# Tuning a nanobody against a sulfurtransferase

The target was a sulfurtransferase, a protein that passes sulfur between molecules.

Target sequence: MAIEANGKTFETDEEGYLVNLSEWEPAVAEVMAKEDDLELTDEHWDIINFLREYYEEYQIAPAVRVLTKAVGKKLGKEKGNSKYLYALFPYGPGKQACRFAGLPKPTGCI

Starting nanobody: QVQLQESGGGLVQAGGSLRLSCAASGNISLSWRMGWYRQAPGKEREFVAAITWRGRTKYADSVKGRFTISRDNAKNTVYLQMNSLKPEDTAVYYCASSYGRYWGQGTQVTVSS

The predicted pose of the binder on its target:
């Protein structure tokens, strides 16, 4: 499978994850979100940016509980909760947000 | 929406030093990872250095040991200390946020031989 962004072709697997994670750029997230009928707001980008920073540091995709706690710590409790995250990522703040962030498919995440 | 303002560019002799600054304003929560890129005339924009919110750094091979990226989270400012400058470092230097989602206008660095 593939997606098109910025005049480039990005290979994706059958579940929509990037095959070549190092090729990720912000436009990929926008295209993936549009395919899910989502418009990425600054609030979405807060989560995507955290996920990429976390992956760069730890080389693993964080579990939803880890994401929730870290968001609460940096951005406040009103954003560090499951209700807020599922409102942003209805198909799952772990799986959907990791896919947009160009991270590997999370195991055990919802 | 993050606004990025670069400063500190100029003309310098080979072997000299410059320090670039990039001040972020607006929705600064979007400045988790900041970076520097550069573009020489007739060439593609290339990665120079990046720093995460927690301070982990990454450098292009061509600048390792000569350039140091740092940040002051209290001032929402990122710095690029450039030492041992070479004519090959001549380029417009761009500050970027959110992995290149937001860019500054660029600052010219010219290294004379």
């Amino acid at each position: 499978m593939a997606i098109e962004a910025n005049g480039k072709t990005f290979e994706t697997d059958e579940e929509g994850y990037l095959v070549n994670l190092s090729e990720w750029e912000p436009a990929v997230a926008e295209v993936m979100a549009k395919e899910d009928d989502l418009e990425l707001t600054d609030e979405h980008w807060d989560i995507i940016n955290f996920l990429r920073e976390y992956y760069e540091e730890y080389q693993i995709a964080p579990a939803v509980r880890v994401l929730t706690k870290a968001v609460g710590k940096k951005l406040g409790k009103e954003k560090g909760n499951s209700k807020y995250l599922y409102a942003l990522f209805p198909y799952g703040p772990g799986k959907q947000a990791c896919r947009f962030a160009g991270l590997p498919k999370p195991t055990g995440c919802i | 929406q993050v606004q990025l303002q670069e400063s500190g560019g100029g003309l310098v002799q080979a072997g000299g030093s410059l320090r670039l600054s990039c001040a972020a304003s607006g929705n600064i929560s979007l400045s988790w990872r900041m970076g520097w890129y550069r573009q020489a005339p007739g060439k593609e924009r290339e990665f120079v250095a990046a720093i995460t919110w927690r301070g982990r750094t990454k450098y292009a091979d061509s600048v390792k040991g000569r350039f140091t990226i740092s940040r002051d989270n209290a001032k929402n400012t990122v710095y690029l200390q450039m030492n041992s400058l070479k004519p090959e470092d001549t380029a417009v230097y761009y500050c970027a946020s959110s992995y290149g989602r937001y860019w500054g206008q660029g600052t010219q660095v010219t290294v004379s031989s």

The site was mostly helical and rich in acids: the target's Asp42, Asp46, Glu53, Glu56 and Glu57. Among them lay its Asn49, Arg52 and Lys74, and nonpolar surface from Trp24, Pro26, Trp45, Phe50 and Leu75. The nanobody met the site with all three binding loops, CDR1 to CDR3. Numbering is sequential along each chain and follows no antibody scheme.

Every structure here, and every call on whether a swap helped binding, was computed rather than measured.

## Round 1: arginine 33 to glycine

In the Gly33 variant, predicted recognition of the target was poorer than in the starting design. Arg33, in CDR1, had formed a salt bridge with the target's Glu56. With glycine, which has no side chain and loosens the backbone, no reliable binding position emerged.

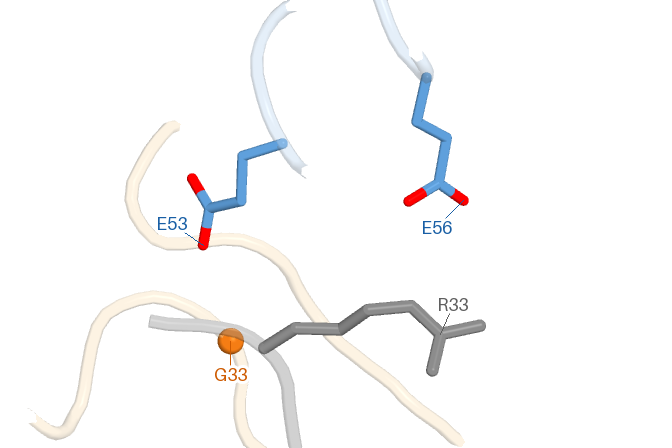
Arginine 33 to glycine, with the old side chain in gray, the new residue in orange and the target's Glu53 and Glu56 in blue. Dashes in these pictures mark polar contacts in a single prediction; the discussion ignores those that don't recur across predictions.

## Round 2: tryptophan 53 to phenylalanine, tyrosine 99 to lysine

With Phe53 and Lys99 together, predicted binding went down. In CDR2, Trp53 had rested against the target's Lys74 and made a backbone hydrogen bond to its Glu53. In CDR3, Tyr99 had lain against the target's Trp24, Arg52 and Glu56, hydrogen bonding to the last. The variant's placement was uncertain, and neither swap could be blamed alone.

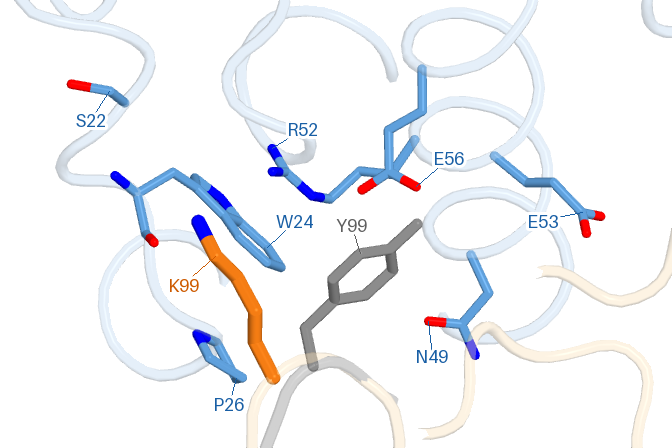
Tyrosine 99 to lysine, laid onto the earlier pose, near the target's Trp24, Arg52 and Glu56.

## Round 3: tyrosine 99 to isoleucine

With Ile99 on the binder, modelled affinity decreased relative to the starting design. No convincing complex formed. Isoleucine is hydrophobic, but it probably could not replace a flat ring against the target's Trp24 and Arg52.

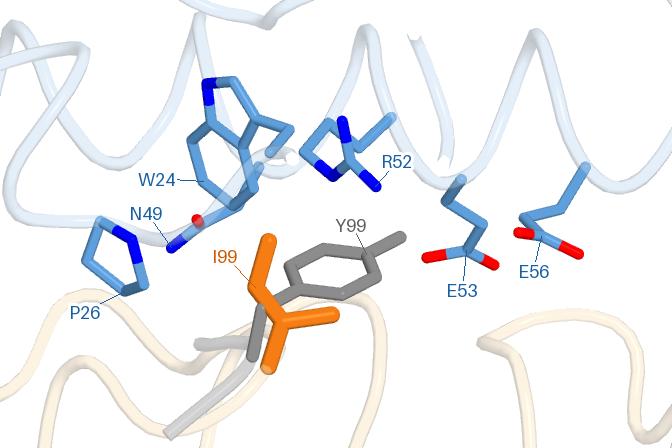
Tyrosine 99 to isoleucine, near the target's Trp24, Arg52 and Glu56.

## Round 4: serine 29 to arginine

The binder bearing Arg29 was predicted to stick less well than the starting design. Ser29, in CDR1, had hydrogen bonded to the target's Asp46, whereas the variant found no dependable position. Arginine has a complementary charge but may have been too long for this spot.

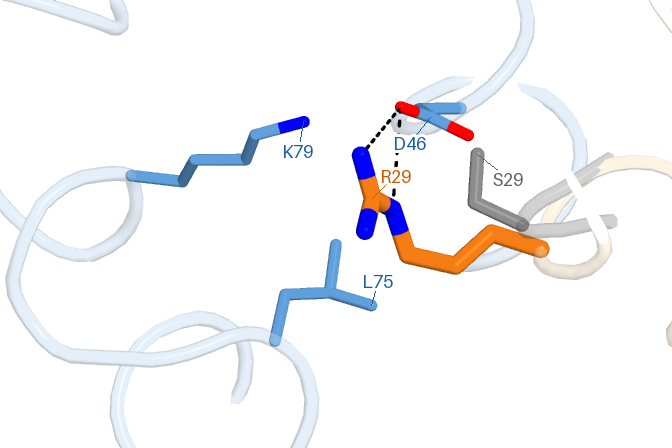
Serine 29 to arginine, near the target's Asp46, Leu75 and Lys79.

## Round 5: arginine 33 to histidine

The computed verdict on His33 was that it made little difference, so the starting design stayed. The salt bridge to the target's Glu56 vanished, and histidine found no lasting partner. The binder's Trp32, Trp53 and Tyr99 also lost contacts, while its Asn27 gained a hydrogen bond to the target's Asp46. The bridge thus looked dispensable, and glycine's problem may have been lost bulk or added flexibility.

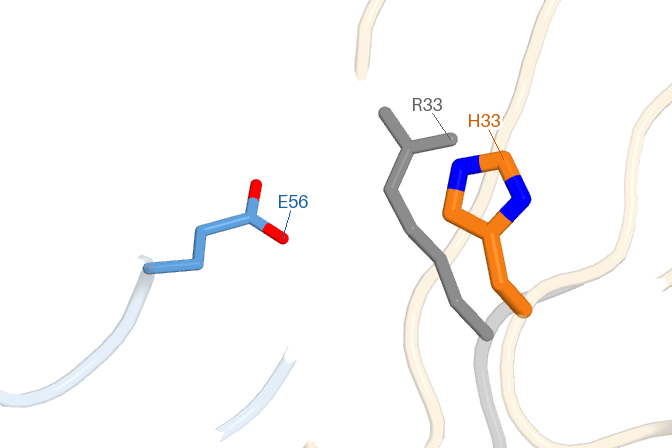
Arginine 33 to histidine, near the target's Glu56.

## Round 6: threonine 52 to arginine

For Arg52, predicted binding fell below that of the starting design. Thr52, in CDR2, had nestled against the target's Glu53. The variant could not be placed reliably, perhaps because a long side chain crowded this close contact.

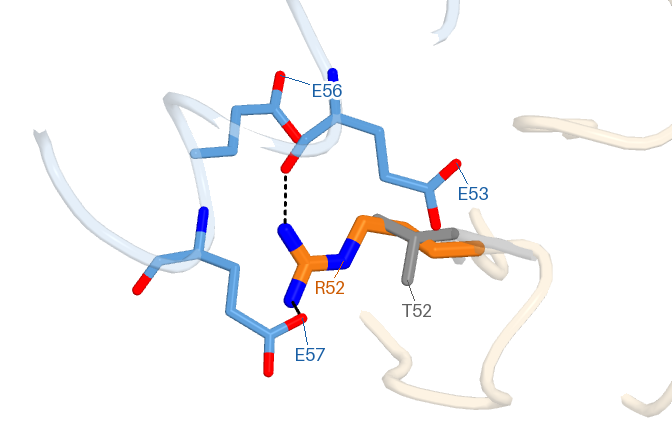
Threonine 52 to arginine, near the target's Glu53, Glu56 and Glu57.

## Round 7: arginine 56 to proline

In the Pro56 variant, modelled recognition was poorer than in the starting design. Arg56, in CDR2, had hydrogen bonded to the backbone of the target's Glu56. Proline cannot donate such a bond and restricts the loop's shape. Either could explain why no clear binding arrangement appeared.

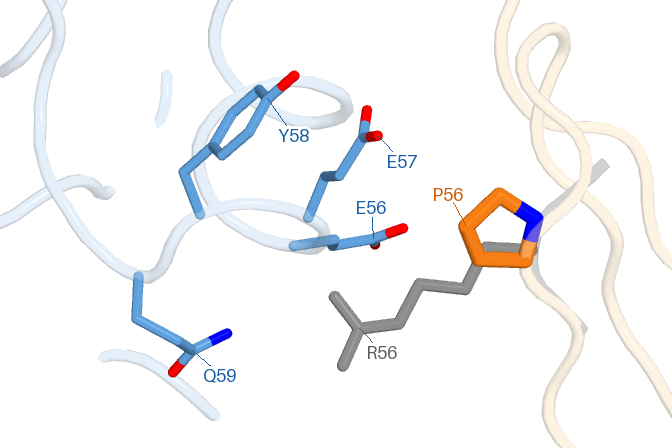
Arginine 56 to proline, laid onto the earlier pose, near the target's Glu56, Glu57 and Tyr58.

## Round 8: tryptophan 53 to serine

With Ser53, predicted binding went up, making this the best design so far. Serine gave up tryptophan's packing against the target's Lys74, but kept the backbone hydrogen bond to Glu53 and added a bond from its hydroxyl. The binder's Arg33 also gained packing and a backbone hydrogen bond with that glutamate, while its Gln1 let go of the target's Asp42. A small polar residue seemed to let the loops settle around the acid.

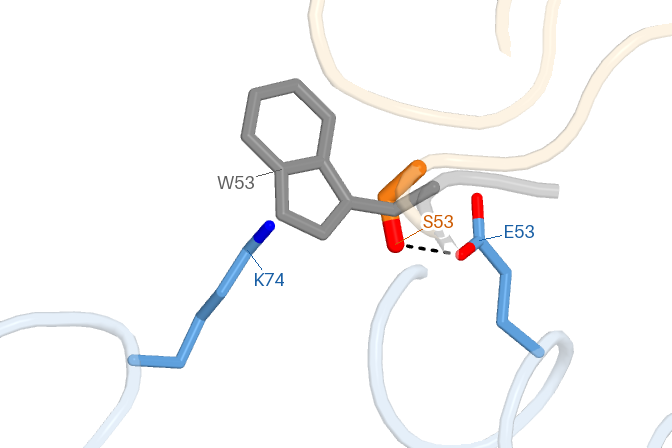
Tryptophan 53 to serine, near the target's Glu53 and Lys74.

## Round 9: tyrosine 99 to tryptophan

With Trp99 on the binder, computed affinity increased over the Ser53 design, and the swap was kept. Tryptophan still lay against the target's Trp24 and Arg52, trading tyrosine's Pro26 contact and Glu56 hydrogen bond for packing against Glu53. The binder's Trp32 and Arg33 gained contact with the target's Glu53 and Glu56, respectively. The broader ring plausibly suited its tryptophan and arginine neighbors, both good partners for an aromatic face.

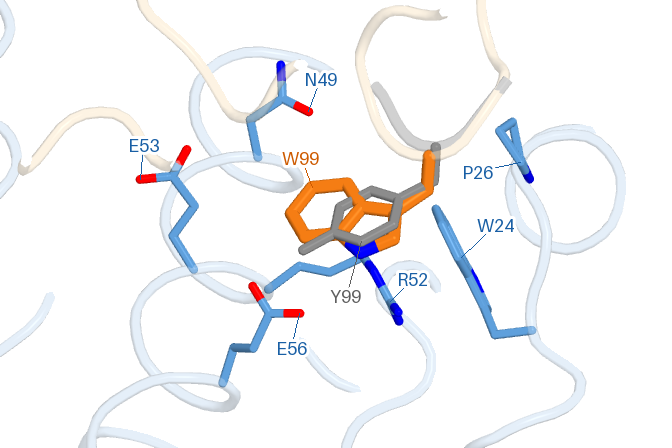
Tyrosine 99 to tryptophan, near the target's Trp24, Arg52 and Glu53.

## Round 10: glycine 100 to glutamate

The binder bearing Glu100 was expected to stick worse than the best design so far. Old and new residues alike only grazed the target's Pro26, but their CDR3 neighbors changed. Ser98 lost its hydrogen bond to the target's Asn49, which the binder's Trp99 now touched, and Arg101 lost its salt bridge to the target's Asp42. The loop may have needed glycine's flexibility, or suffered from a negative charge near an acidic surface.

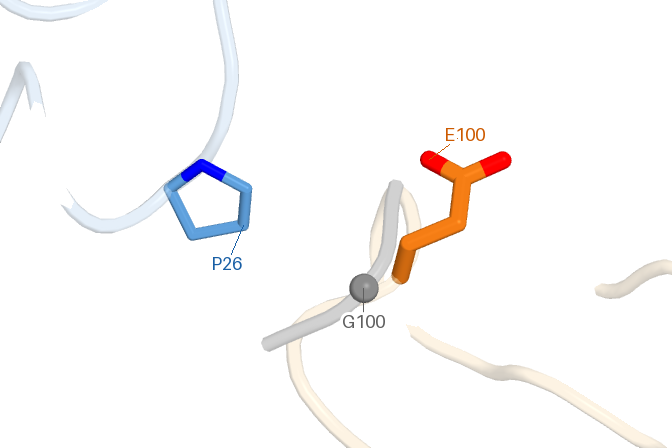
Glycine 100 to glutamate, near the target's Pro26.

## Round 11: tryptophan 99 to serine

Against the best design so far, Ser99 was predicted to be strongly detrimental. Without the ring that had covered the target's Trp24, Arg52 and Glu53, the binder had no well-defined position. Like isoleucine, serine pointed to a need for a large aromatic here.

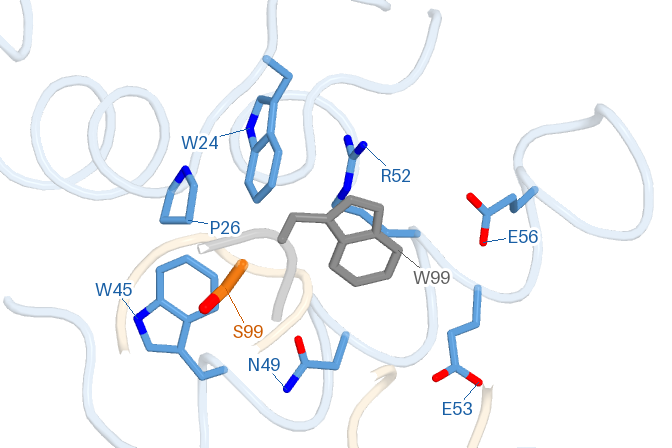
Tryptophan 99 to serine, laid onto the earlier pose, near the target's Trp24, Arg52 and Glu53.

## Round 12: arginine 54 to glycine

For Gly54, predicted binding stayed roughly put, and the swap was not kept. CDR2 lost Arg54's packing and salt bridge with the target's Glu57, and glycine made no consistent contact. A new hydrogen bond from the binder's Ser53 to the target's Lys74 may have compensated.

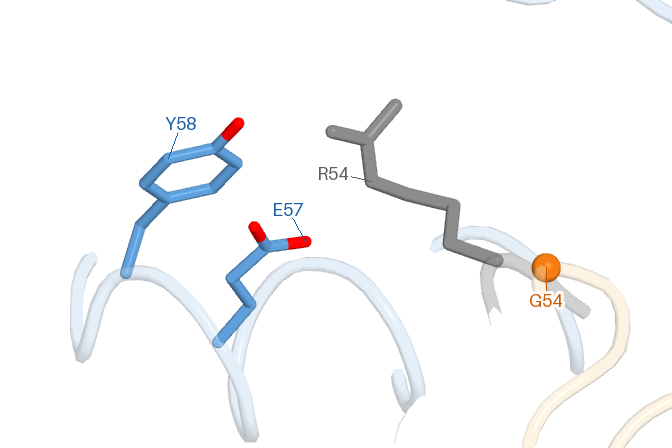
Arginine 54 to glycine, near the target's Glu57 and Tyr58.

## Round 13: serine 98 to glutamine

In the Gln98 variant, predicted recognition improved over the best design so far, and the swap joined Ser53 and Trp99. This CDR3 position still hydrogen bonded to the target's Asn49, but now also pressed against it. Glutamine's extra length apparently added contact without sacrificing the polar bond.

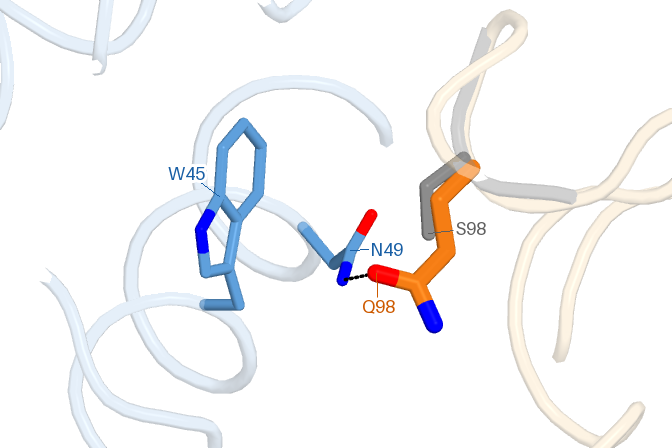
Serine 98 to glutamine, near the target's Trp45 and Asn49.

## Round 14: arginine 54 to glycine, threonine 57 to isoleucine

With Gly54 and Ile57, modelled binding stayed about level with the Gln98 design, and neither was adopted. Gly54 gave up the salt bridge to the target's Glu57 and only brushed its Glu53. Binder position 57, also in CDR2, had no stable contact before or after. The binder's Arg56 lost its own bridge to Glu57 and Arg33 lost packing, while Trp32 reached the target's Leu75. Charge pairing with Glu57 again looked optional.

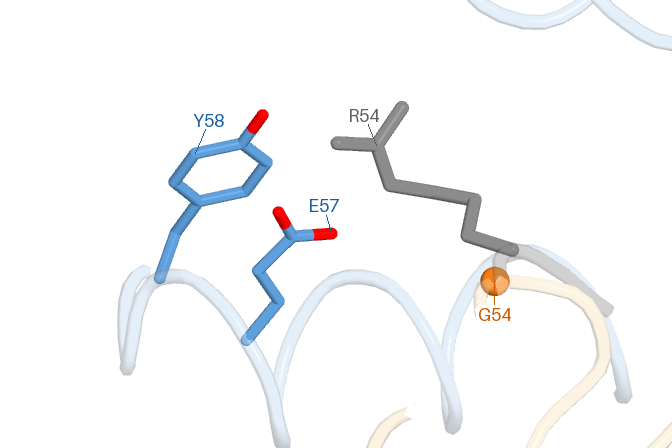
Arginine 54 to glycine, beside the target's Glu57 and Tyr58.

## Round 15: serine 31 to asparagine, threonine 57 to isoleucine

With Asn31 and Ile57 on the binder, predicted affinity increased over the Gln98 design, and both were kept. Neither position touched the target consistently, before or after, so their own contacts did not explain the gain. Near Asn31 in CDR1, Asn27 gained a hydrogen bond to the target's Asp42, and Leu30 settled against the target's Asp46 and Leu75. That suggested a loop adjustment, but neither swap was tested alone.

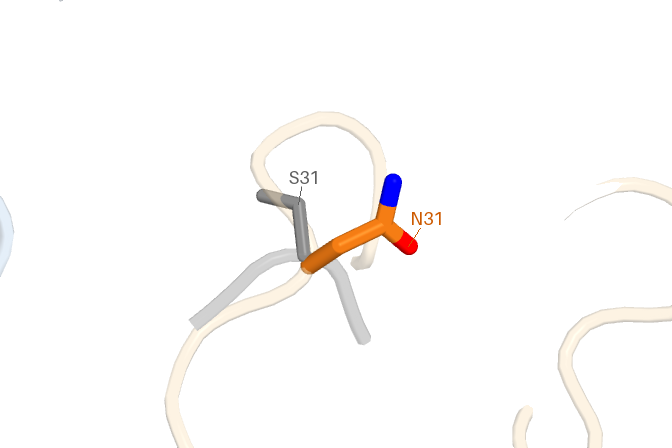
Serine 31 to asparagine, with no target residue close enough to draw.

## Round 16: arginine 101 to serine

The binder bearing Ser101 was predicted to stick far worse than the best design so far. Arg101, in CDR3, had lain against the target's Pro26 and Trp45 and formed a salt bridge with Asp42. The variant docked differently, with serine hydrogen bonding to the target's Glu53 and Glu57 instead. Arginine's combination of reach and charge probably helped orient the nanobody.

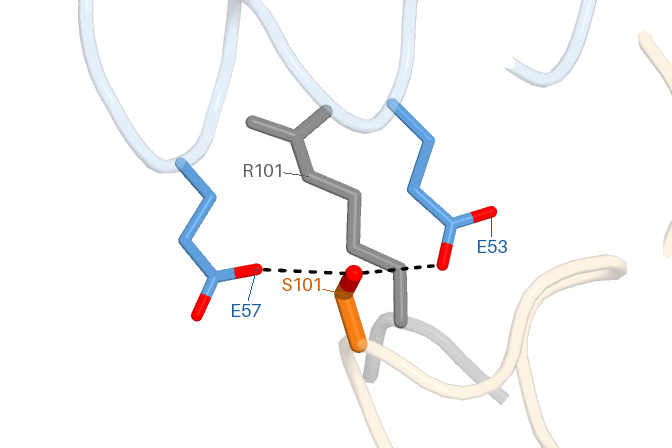
Arginine 101 to serine, with the old binder laid onto the new pose, near the target's Glu53 and Glu57.

## The final design

The overall best came from round 15 and carried Asn31, Ser53, Ile57, Gln98 and Trp99. It was predicted to bind far better than the starting design, with a confidently modelled interface.

Final sequence: QVQLQESGGGLVQAGGSLRLSCAASGNISLNWRMGWYRQAPGKEREFVAAITSRGRIKYADSVKGRFTISRDNAKNTVYLQMNSLKPEDTAVYYCASQWGRYWGQGTQVTVSS

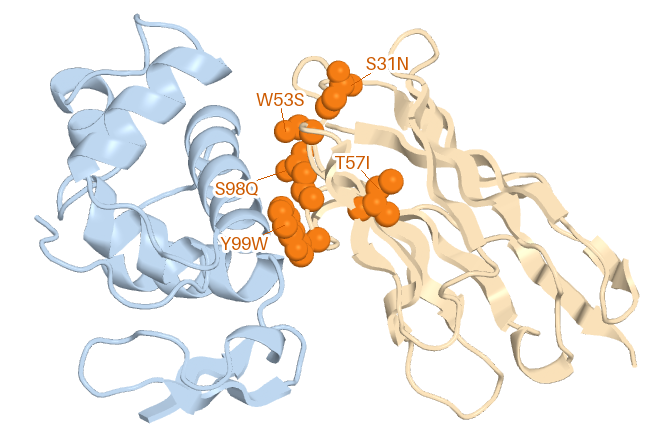
The final complex, with the target in pale blue, the binder in pale orange and side chains that differ from the start as orange spheres.

## What this target wants from a binder

The predictions favored a CDR3 with a large aromatic at 99, against the target's Trp24 and Arg52, and arginine at 101, spanning its Pro26, Trp45 and Asp42. Serine at either position caused the largest predicted losses. They also favored hydrogen bonders of suitable length: glutamine at 98 for the target's Asn49, and serine at 53 for its Glu53 and Lys74. The binder's Leu30 and Trp32 supplied packing but were never varied, and Asn31 and Ile57 helped as a pair.

Although the site was acidic, adding arginine at binder positions 29 or 52 lowered predicted binding, and the salt bridges from 33 and 54 appeared expendable. The predictions also argued against glycine at 33, proline at 56, glutamate at 100 and the non-aromatic residues tried at 99. Overall, they favored side chains that fit their spot over extra positive charge.